Student: The target is the 10 kDa chaperonin: MKAIGNNIIITPEKVTSEKTKGGLLLVKKDREDIRYTKATIDSVSDDIKGLNKGDQIYYDRHAGNIIEIDKQHFTIIKTQDIVVVL

The starting nanobody, numbered sequentially, is: QVQLQESGGGLVQAGSSLRLACAATGSSISSYNVGWYRQAPGKQRGMVAIIDPKGGTLYADSVKGRFTISRDNAKNTVYLQMNSLKPEDTATYYCHAMNFVQEGGGIVLVNYWGQGTQVTVSS

In silico complex, binder last:
Amino acid sequence: MKAIGNNIIITPEKVTSEKTKGGLLLVKKDREDIRYTKATIDSVSDDIKGLNKGDQIYYDRHAGNIIEIDKQHFTIIKTQDIVVVL
Amino acid sequence: QVQLQESGGGLVQAGSSLRLACAATGSSISSYNVGWYRQAPGKQRGMVAIIDPKGGTLYADSVKGRFTISRDNAKNTVYLQMNSLKPEDTATYYCHAMNFVQEGGGIVLVNYWGQGTQVTVSS
Repeated sequence: MKAIGNNIIITPEKVTSEKTKGGLLLVKKDREDIRYTKATIDSVSDDIKGLNKGDQIYYDRHAGNIIEIDKQHFTIIKTQDIVVVL
Repeated sequence: QVQLQESGGGLVQAGSSLRLACAATGSSISSYNVGWYRQAPGKQRGMVAIIDPKGGTLYADSVKGRFTISRDNAKNTVYLQMNSLKPEDTATYYCHAMNFVQEGGGIVLVNYWGQGTQVTVSS
């Protein structure tokens, strides 16, 4: 699969569960105060220079869309959604 | 072309505060993601804080609650307020600016780095 235009296909980093002092399990992605999420690039449009498959990034968690292709789900973002390239 | 110049580093005692400044020349950085990175001897350069064009911020866990990044677009400058400094904050601090720009029929990631400013925190 190949992204086109300014689109980038990513795999967001899985959220690690944490327990509170009261033993409650918190899933990091349920916290609305977490704006940016780490992800790995799966595919980069040929129109984009300076990013490669396998690069790690932080992107705006409120951005991106999940699409289904051939029973698989992918997260798509745009270049303006990226705030850090590691 | 953007040139970045850091200032405000120095030698301070633990518990002190410092304010770093990253002044940009050549072009406006108002549309850039701007951040501070630091590198101690023998370690890889690590992210400290990032501010996006809309004022959204990201901090490394080790500095959250102690450091504050801000931007003043009228002065083309980004600041890092560092409070409650610890010896483990000792490092060279680098300013970094990043954007995606249209060039020659494509979209190009551009990165600019400053020369660095030394911060040394003694116990």

All structures and outcomes here are computed predictions, not measurements.

The first trial is F100M/L109G, in CDR3. F100 rests against target L51, T79 and I82, while L109 touches target G50 and makes a backbone hydrogen bond with K49. What happens?

Tutor: Computed binding goes down sharply, and no reliable pose emerges. Losing both an aromatic ring and a leucine probably strips away too much hydrophobic surface.

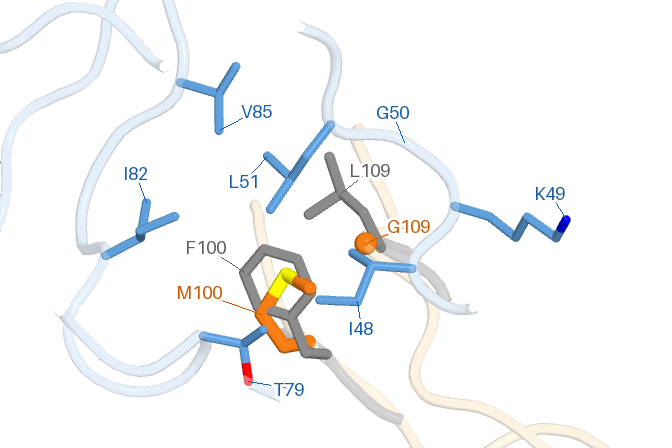
F100M/L109G near target K49, G50, L51, T79 and I82, with old side chains gray, new ones orange and target residues blue. These views use one predicted model apiece and draw its polar contacts as dashes; a bond that most other predictions lack is treated as absent in the text.

Student: What about I50W/D52K in CDR2? I50 contacts target V84, and D52 hydrogen-bonds to target Y36.

Tutor: That is expected to hurt. W50 reaches target V83 and V84. K52 touches target Y36 and V83 and forms a salt bridge with D60, but lies near the positive R35. The binder's N33 and M98 lose their packing on V83, though M98 gains V85. Repulsion or crowding may outweigh the additions.

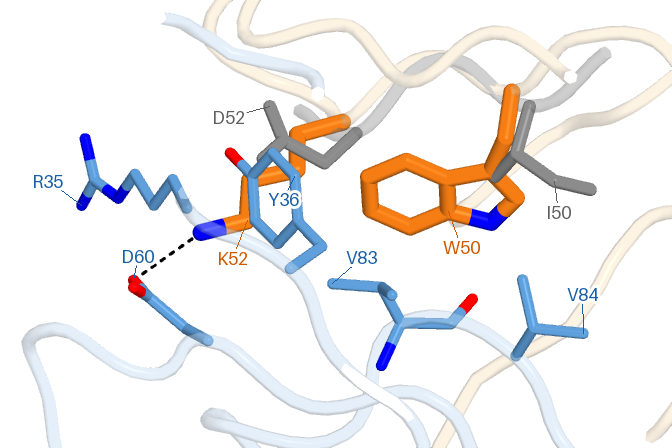
I50W/D52K beside target R35, Y36, D60, V83 and V84.

Student: D52G/I107Q changes D52 again, plus a CDR3 isoleucine that lies against target N6 and I48 and bonds through its backbone to D47 and K49.

Tutor: It underperforms in silico. G52 makes no lasting contact. Q107 keeps the backbone bonds and adds a hydrogen bond to target T79, but gives up N6 and I48. A polar bond may be a poor trade for that packing, though G52 could also be responsible.

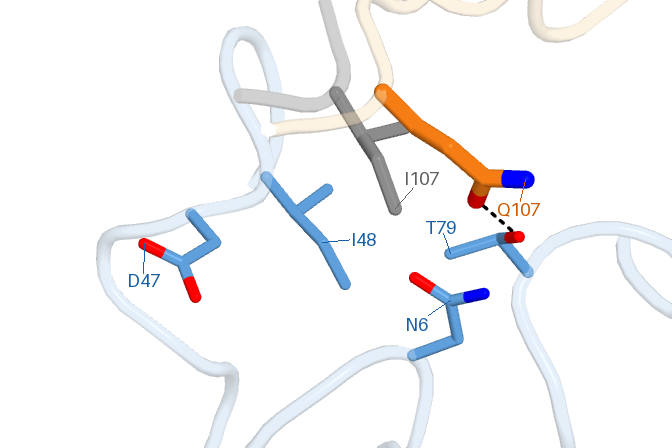
I107Q among target N6, D47, I48 and T79.

Student: And D52G/G56M? Both are in CDR2, where D52 bonds to target Y36 and G56 only grazes it.

Tutor: The variant is predicted to bind more weakly, with no dependable pose. Moving a glycine from one position to another could change the loop's preferred shape.

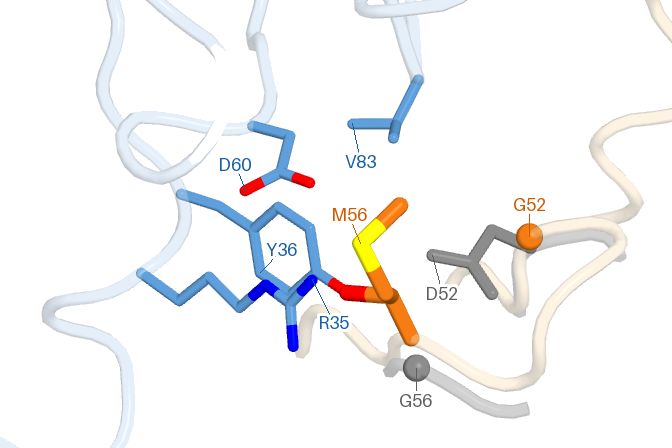
D52G/G56M near target R35, Y36, D60 and V83.

Student: Next is L58Y/L109W. The binder's L58, in CDR2, leans on target Y36 and Y58, and L109 sits at target K49 and G50.

Tutor: The pair is predicted to be strongly deleterious. The complex is too uncertain to read, but either aromatic may be a poor fit where leucine was.

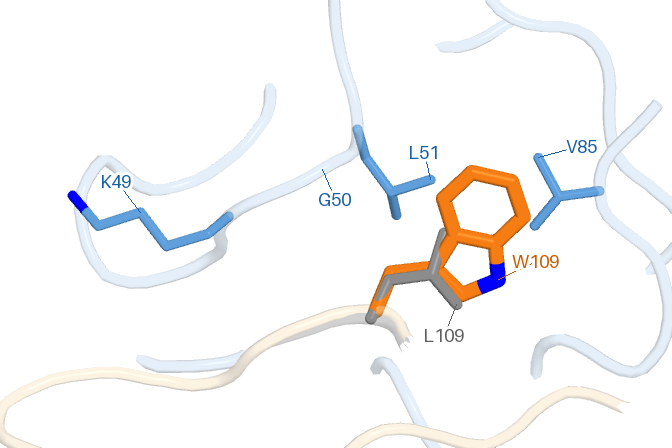
L109W beside target K49, G50, L51 and V85.

Student: How does L58F/M98I fare? L58 meets the two target tyrosines, and M98, in CDR3, touches target V83.

Tutor: It is expected to hurt badly, leaving no trustworthy pose. Both edits stay hydrophobic, so shape is a plausible cause: phenylalanine is broader than leucine, and isoleucine branches close to the backbone.

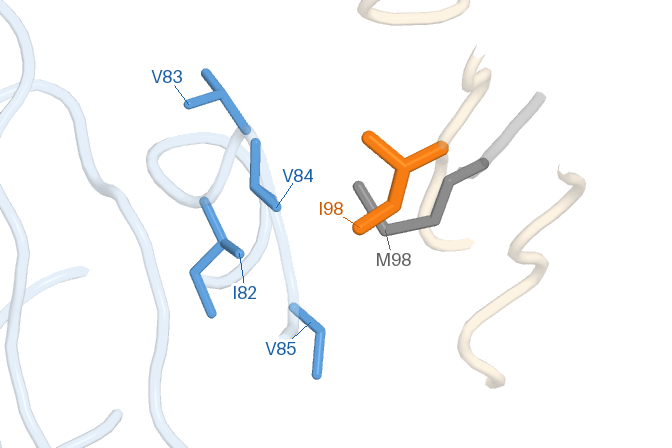
M98I next to target I82, V83, V84 and V85.

Student: Consider N33R/F100Y. N33, in CDR1, hydrogen-bonds to the backbone of target I82 and touches V83. F100 lies against target L51, T79 and I82.

Tutor: Computed binding falls steeply, without a credible pose. Arginine may be too long to reproduce asparagine's bond, and tyrosine would bring a hydroxyl into largely nonpolar surroundings.

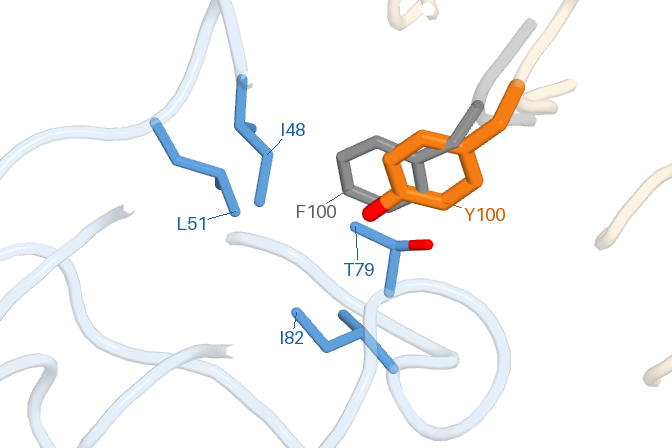
F100Y, laid onto the earlier design's pose, among target I48, L51, T79 and I82.

Student: What of N33F/T57M? N33 has that bond to target I82, while T57, in CDR2, just brushes target Y36.

Tutor: This is predicted to bind far more weakly, and its placement is unresolved. Phenylalanine's side chain cannot make the hydrogen bond, which may matter, though T57M is not cleared.

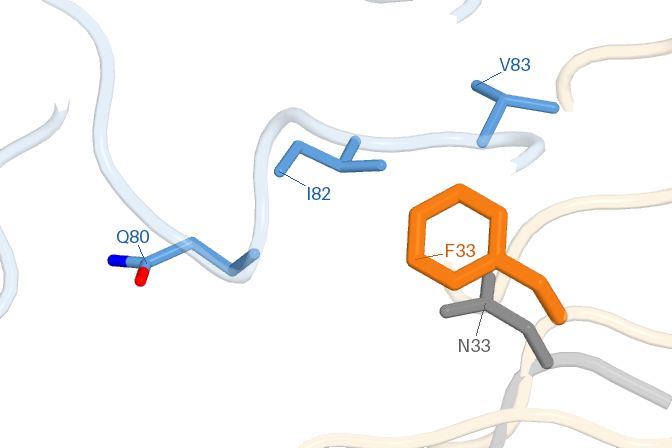
N33F near target Q80, I82 and V83.

Student: F100Y/G106E changes the ring against target L51, T79 and I82, along with a CDR3 glycine that hardly reaches target D47.

Tutor: It underperforms severely in silico, again with no settled pose. F100Y has now appeared in two large losses, which casts suspicion on its hydroxyl.

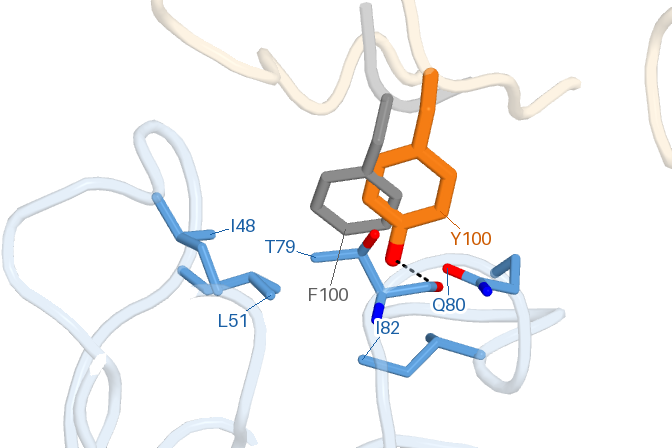
F100Y among target I48, L51, T79, Q80 and I82.

Student: Then comes M98Q/G106E. M98 contacts target V83, and G106 skims target D47.

Tutor: This is predicted to bind more tightly and becomes the working design. Q98 lies against target V84 and V85 and hydrogen-bonds to the V85 backbone, while E106 rests on target K49. The binder's N33 gains a bond to the V83 backbone, and L109 reaches V85. Glutamine's amide plausibly satisfies an exposed strand edge, and glutamate suits a nearby lysine, but their contributions cannot be separated. G106E's presence here also points toward F100Y as the previous trial's problem.

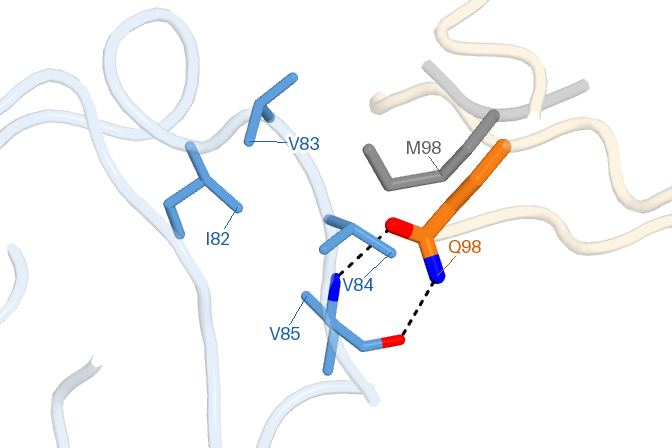
M98Q alongside target I82, V83, V84 and V85.

Student: On that working design, what does L58F/F100L do? L58 touches target Y36 and Y58, and F100 now contacts target I48, L51, T79 and I82.

Tutor: Computed binding drops heavily, and no pose is convincing. Leucine may underfill the space around position 100, but L58F was also part of an earlier loss.

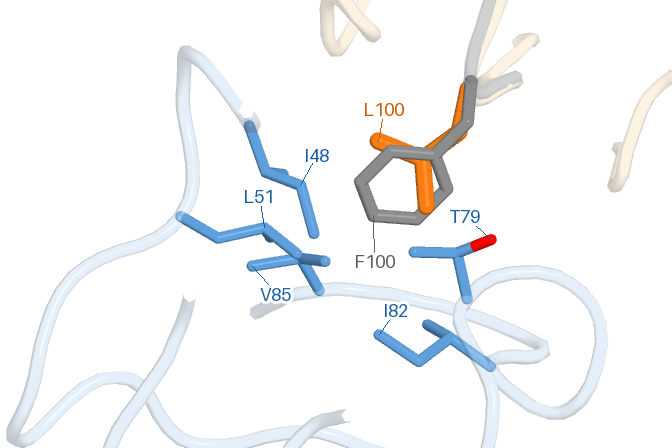
F100L among target I48, L51, T79, I82 and V85.

Student: And D52N/L109I? D52 bonds to target Y36. L109 bonds to the backbone of target K49 and touches G50 and V85.

Tutor: Although conservative, the pair is predicted to be highly deleterious. There is no reliable pose to explain it; isoleucine's earlier branching might disturb the fit at 109.

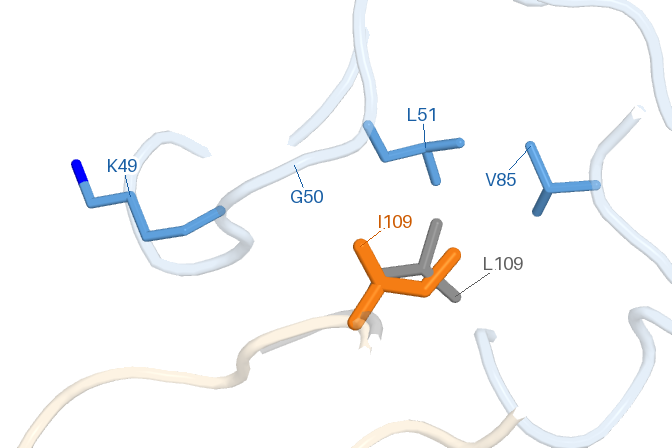
L109I near target K49, G50, L51 and V85.

Student: I50L/L109Q changes that same leucine and the isoleucine against target V84.

Tutor: It is expected to hurt greatly, and the binder cannot be placed with confidence. Glutamine may suit the nonpolar contact with target V85 poorly. Four different replacements of L109 have accompanied large losses, though always with a second edit.

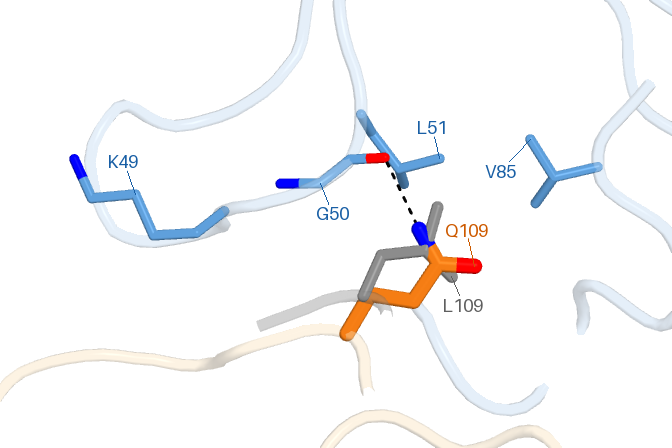
L109Q near target K49, G50, L51 and V85.

Student: What about L58F/Q98E? L58 sits on the target tyrosines, and Q98 contacts target V84 and V85, bonding to the latter's backbone.

Tutor: The variant is predicted to bind much more weakly, with no dependable pose. Glutamate cannot donate a hydrogen bond as glutamine does, and burying its charge would be costly. L58F remains a suspect too.

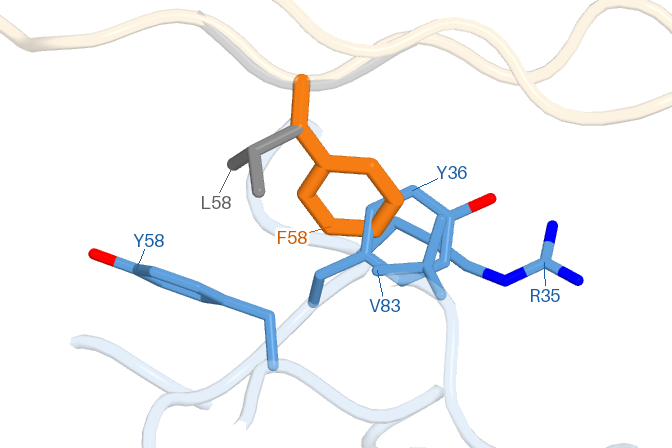
L58F, laid onto the earlier design's pose, near target R35, Y36, Y58 and V83.

Student: Next is D52T/P53N in CDR2. D52 bonds to target Y36, while P53 has no consistent target contact.

Tutor: It outperforms the working design in silico and replaces it. T52 trades the Y36 bond for packing on target V83, which the binder's I50 now also reaches. N53 makes no steady contact. So the aspartate's bond appears dispensable. A small, partly nonpolar side chain may suit V83, or removing proline may let the loop settle.

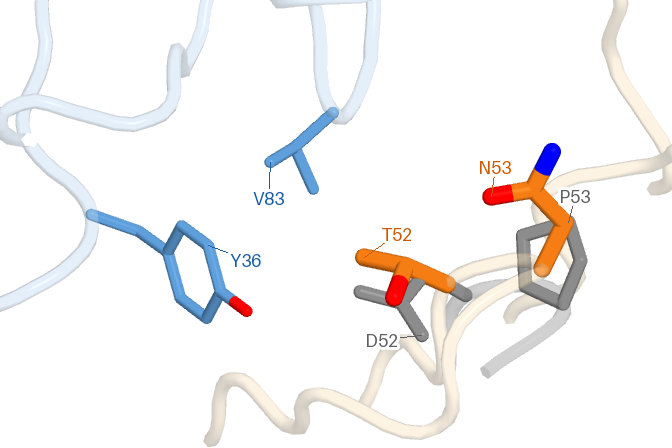
D52T/P53N near target Y36 and V83.

Student: How about T57S/L58N? T57 grazes target Y36, and L58 lies against target Y36 and Y58.

Tutor: Computed binding goes down a long way. S57 still only brushes Y36, and N58 keeps Y36 but loses target Y58. T52 picks up Y36, while F100 loses target L51. A polar amide probably covers the two rings less well than leucine.

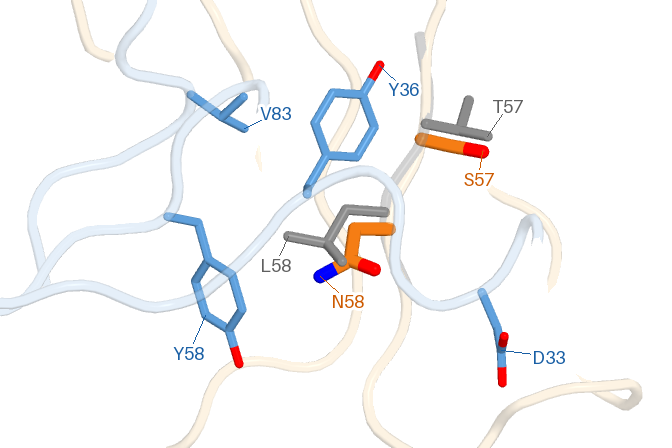
T57S/L58N beside target D33, Y36, Y58 and V83.

Student: And T57S/E106Y? T57 has its faint contact with target Y36, and E106 rests on target K49.

Tutor: That is predicted to be neutral, so the working design stays. S57 remains marginal, Y106 touches target D47 and K49, and T52 gains Y36. Position 106 seems not to need a negative charge. Since T57S is tolerated here, L58N likely drove the preceding loss.

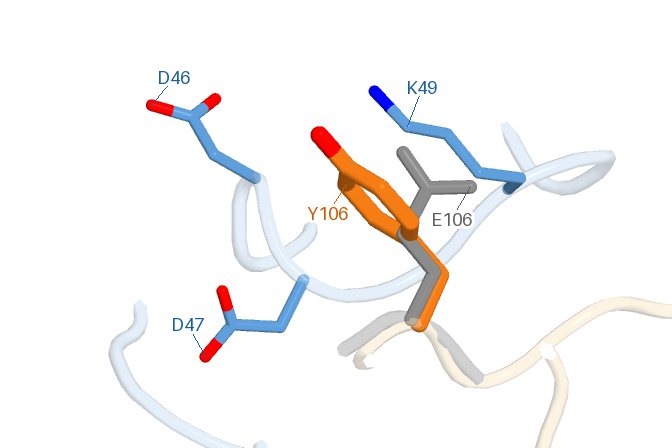
E106Y near target D46, D47 and K49.

Student: What does T52I/I107F do? T52 touches target V83. I107 contacts target N6 and I48, with backbone bonds to D47 and K49.

Tutor: It is predicted to be strongly deleterious. F107 keeps N6 and the K49 bond and reaches target T79, but loses I48 and the D47 bond. I52 adds target Y36, yet I50 loses V83 and L58 loses Y36. Both larger side chains may disrupt existing packing.

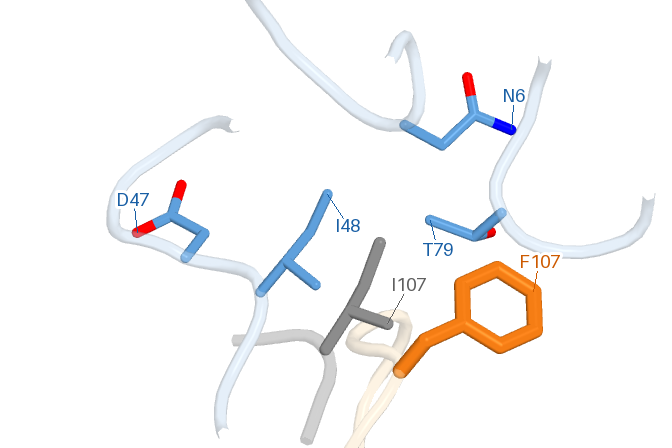
I107F among target N6, D47, I48 and T79.

Student: Which design is best overall?

Tutor: The one carrying D52T/P53N/M98Q/G106E. It is predicted to bind far more tightly than the start, with moderate confidence in its interface: QVQLQESGGGLVQAGSSLRLACAATGSSISSYNVGWYRQAPGKQRGMVAIITNKGGTLYADSVKGRFTISRDNAKNTVYLQMNSLKPEDTATYYCHAQNFVQEGGEIVLVNYWGQGTQVTVSS

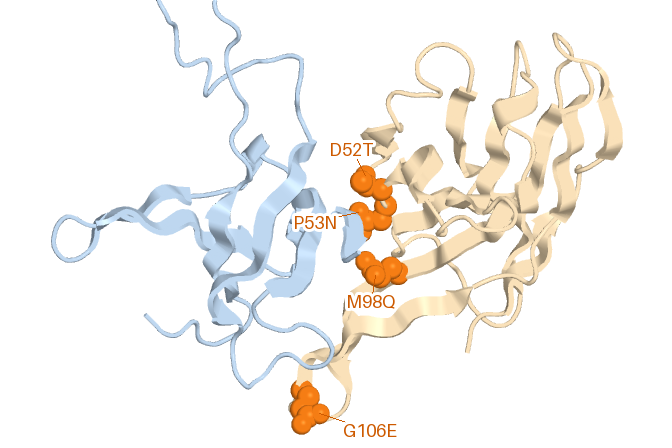
The final complex, with the target pale blue, the binder pale orange and side chains that differ from the start as orange spheres.

Student: So what does this target want from a binder?

Tutor: The predictions favor two main contact regions. Along the target's D47 to L51 loop, binder residues 107 and 109 make backbone hydrogen bonds, with isoleucine and leucine as the preferred side chains and V108 against K49. F100 supplies a nonpolar ring against target I48, L51, T79 and I82.

Along target I82 to V85, they favor neutral amides, N33 and Q98, bonding to the backbone, while I50 and the small T52 cover V83 and V84. Nearby, the binder's L58 spans target Y36 and Y58. Position 106 accepts glutamate or tyrosine, and 57 threonine or serine.

The predictions discourage replacing N33, L58, F100, I107 or L109, even with similar residues, as well as placing a negative charge at 98 or adding bulk at 50 and 52. Because every trial pairs two edits, each single-position preference remains an inference.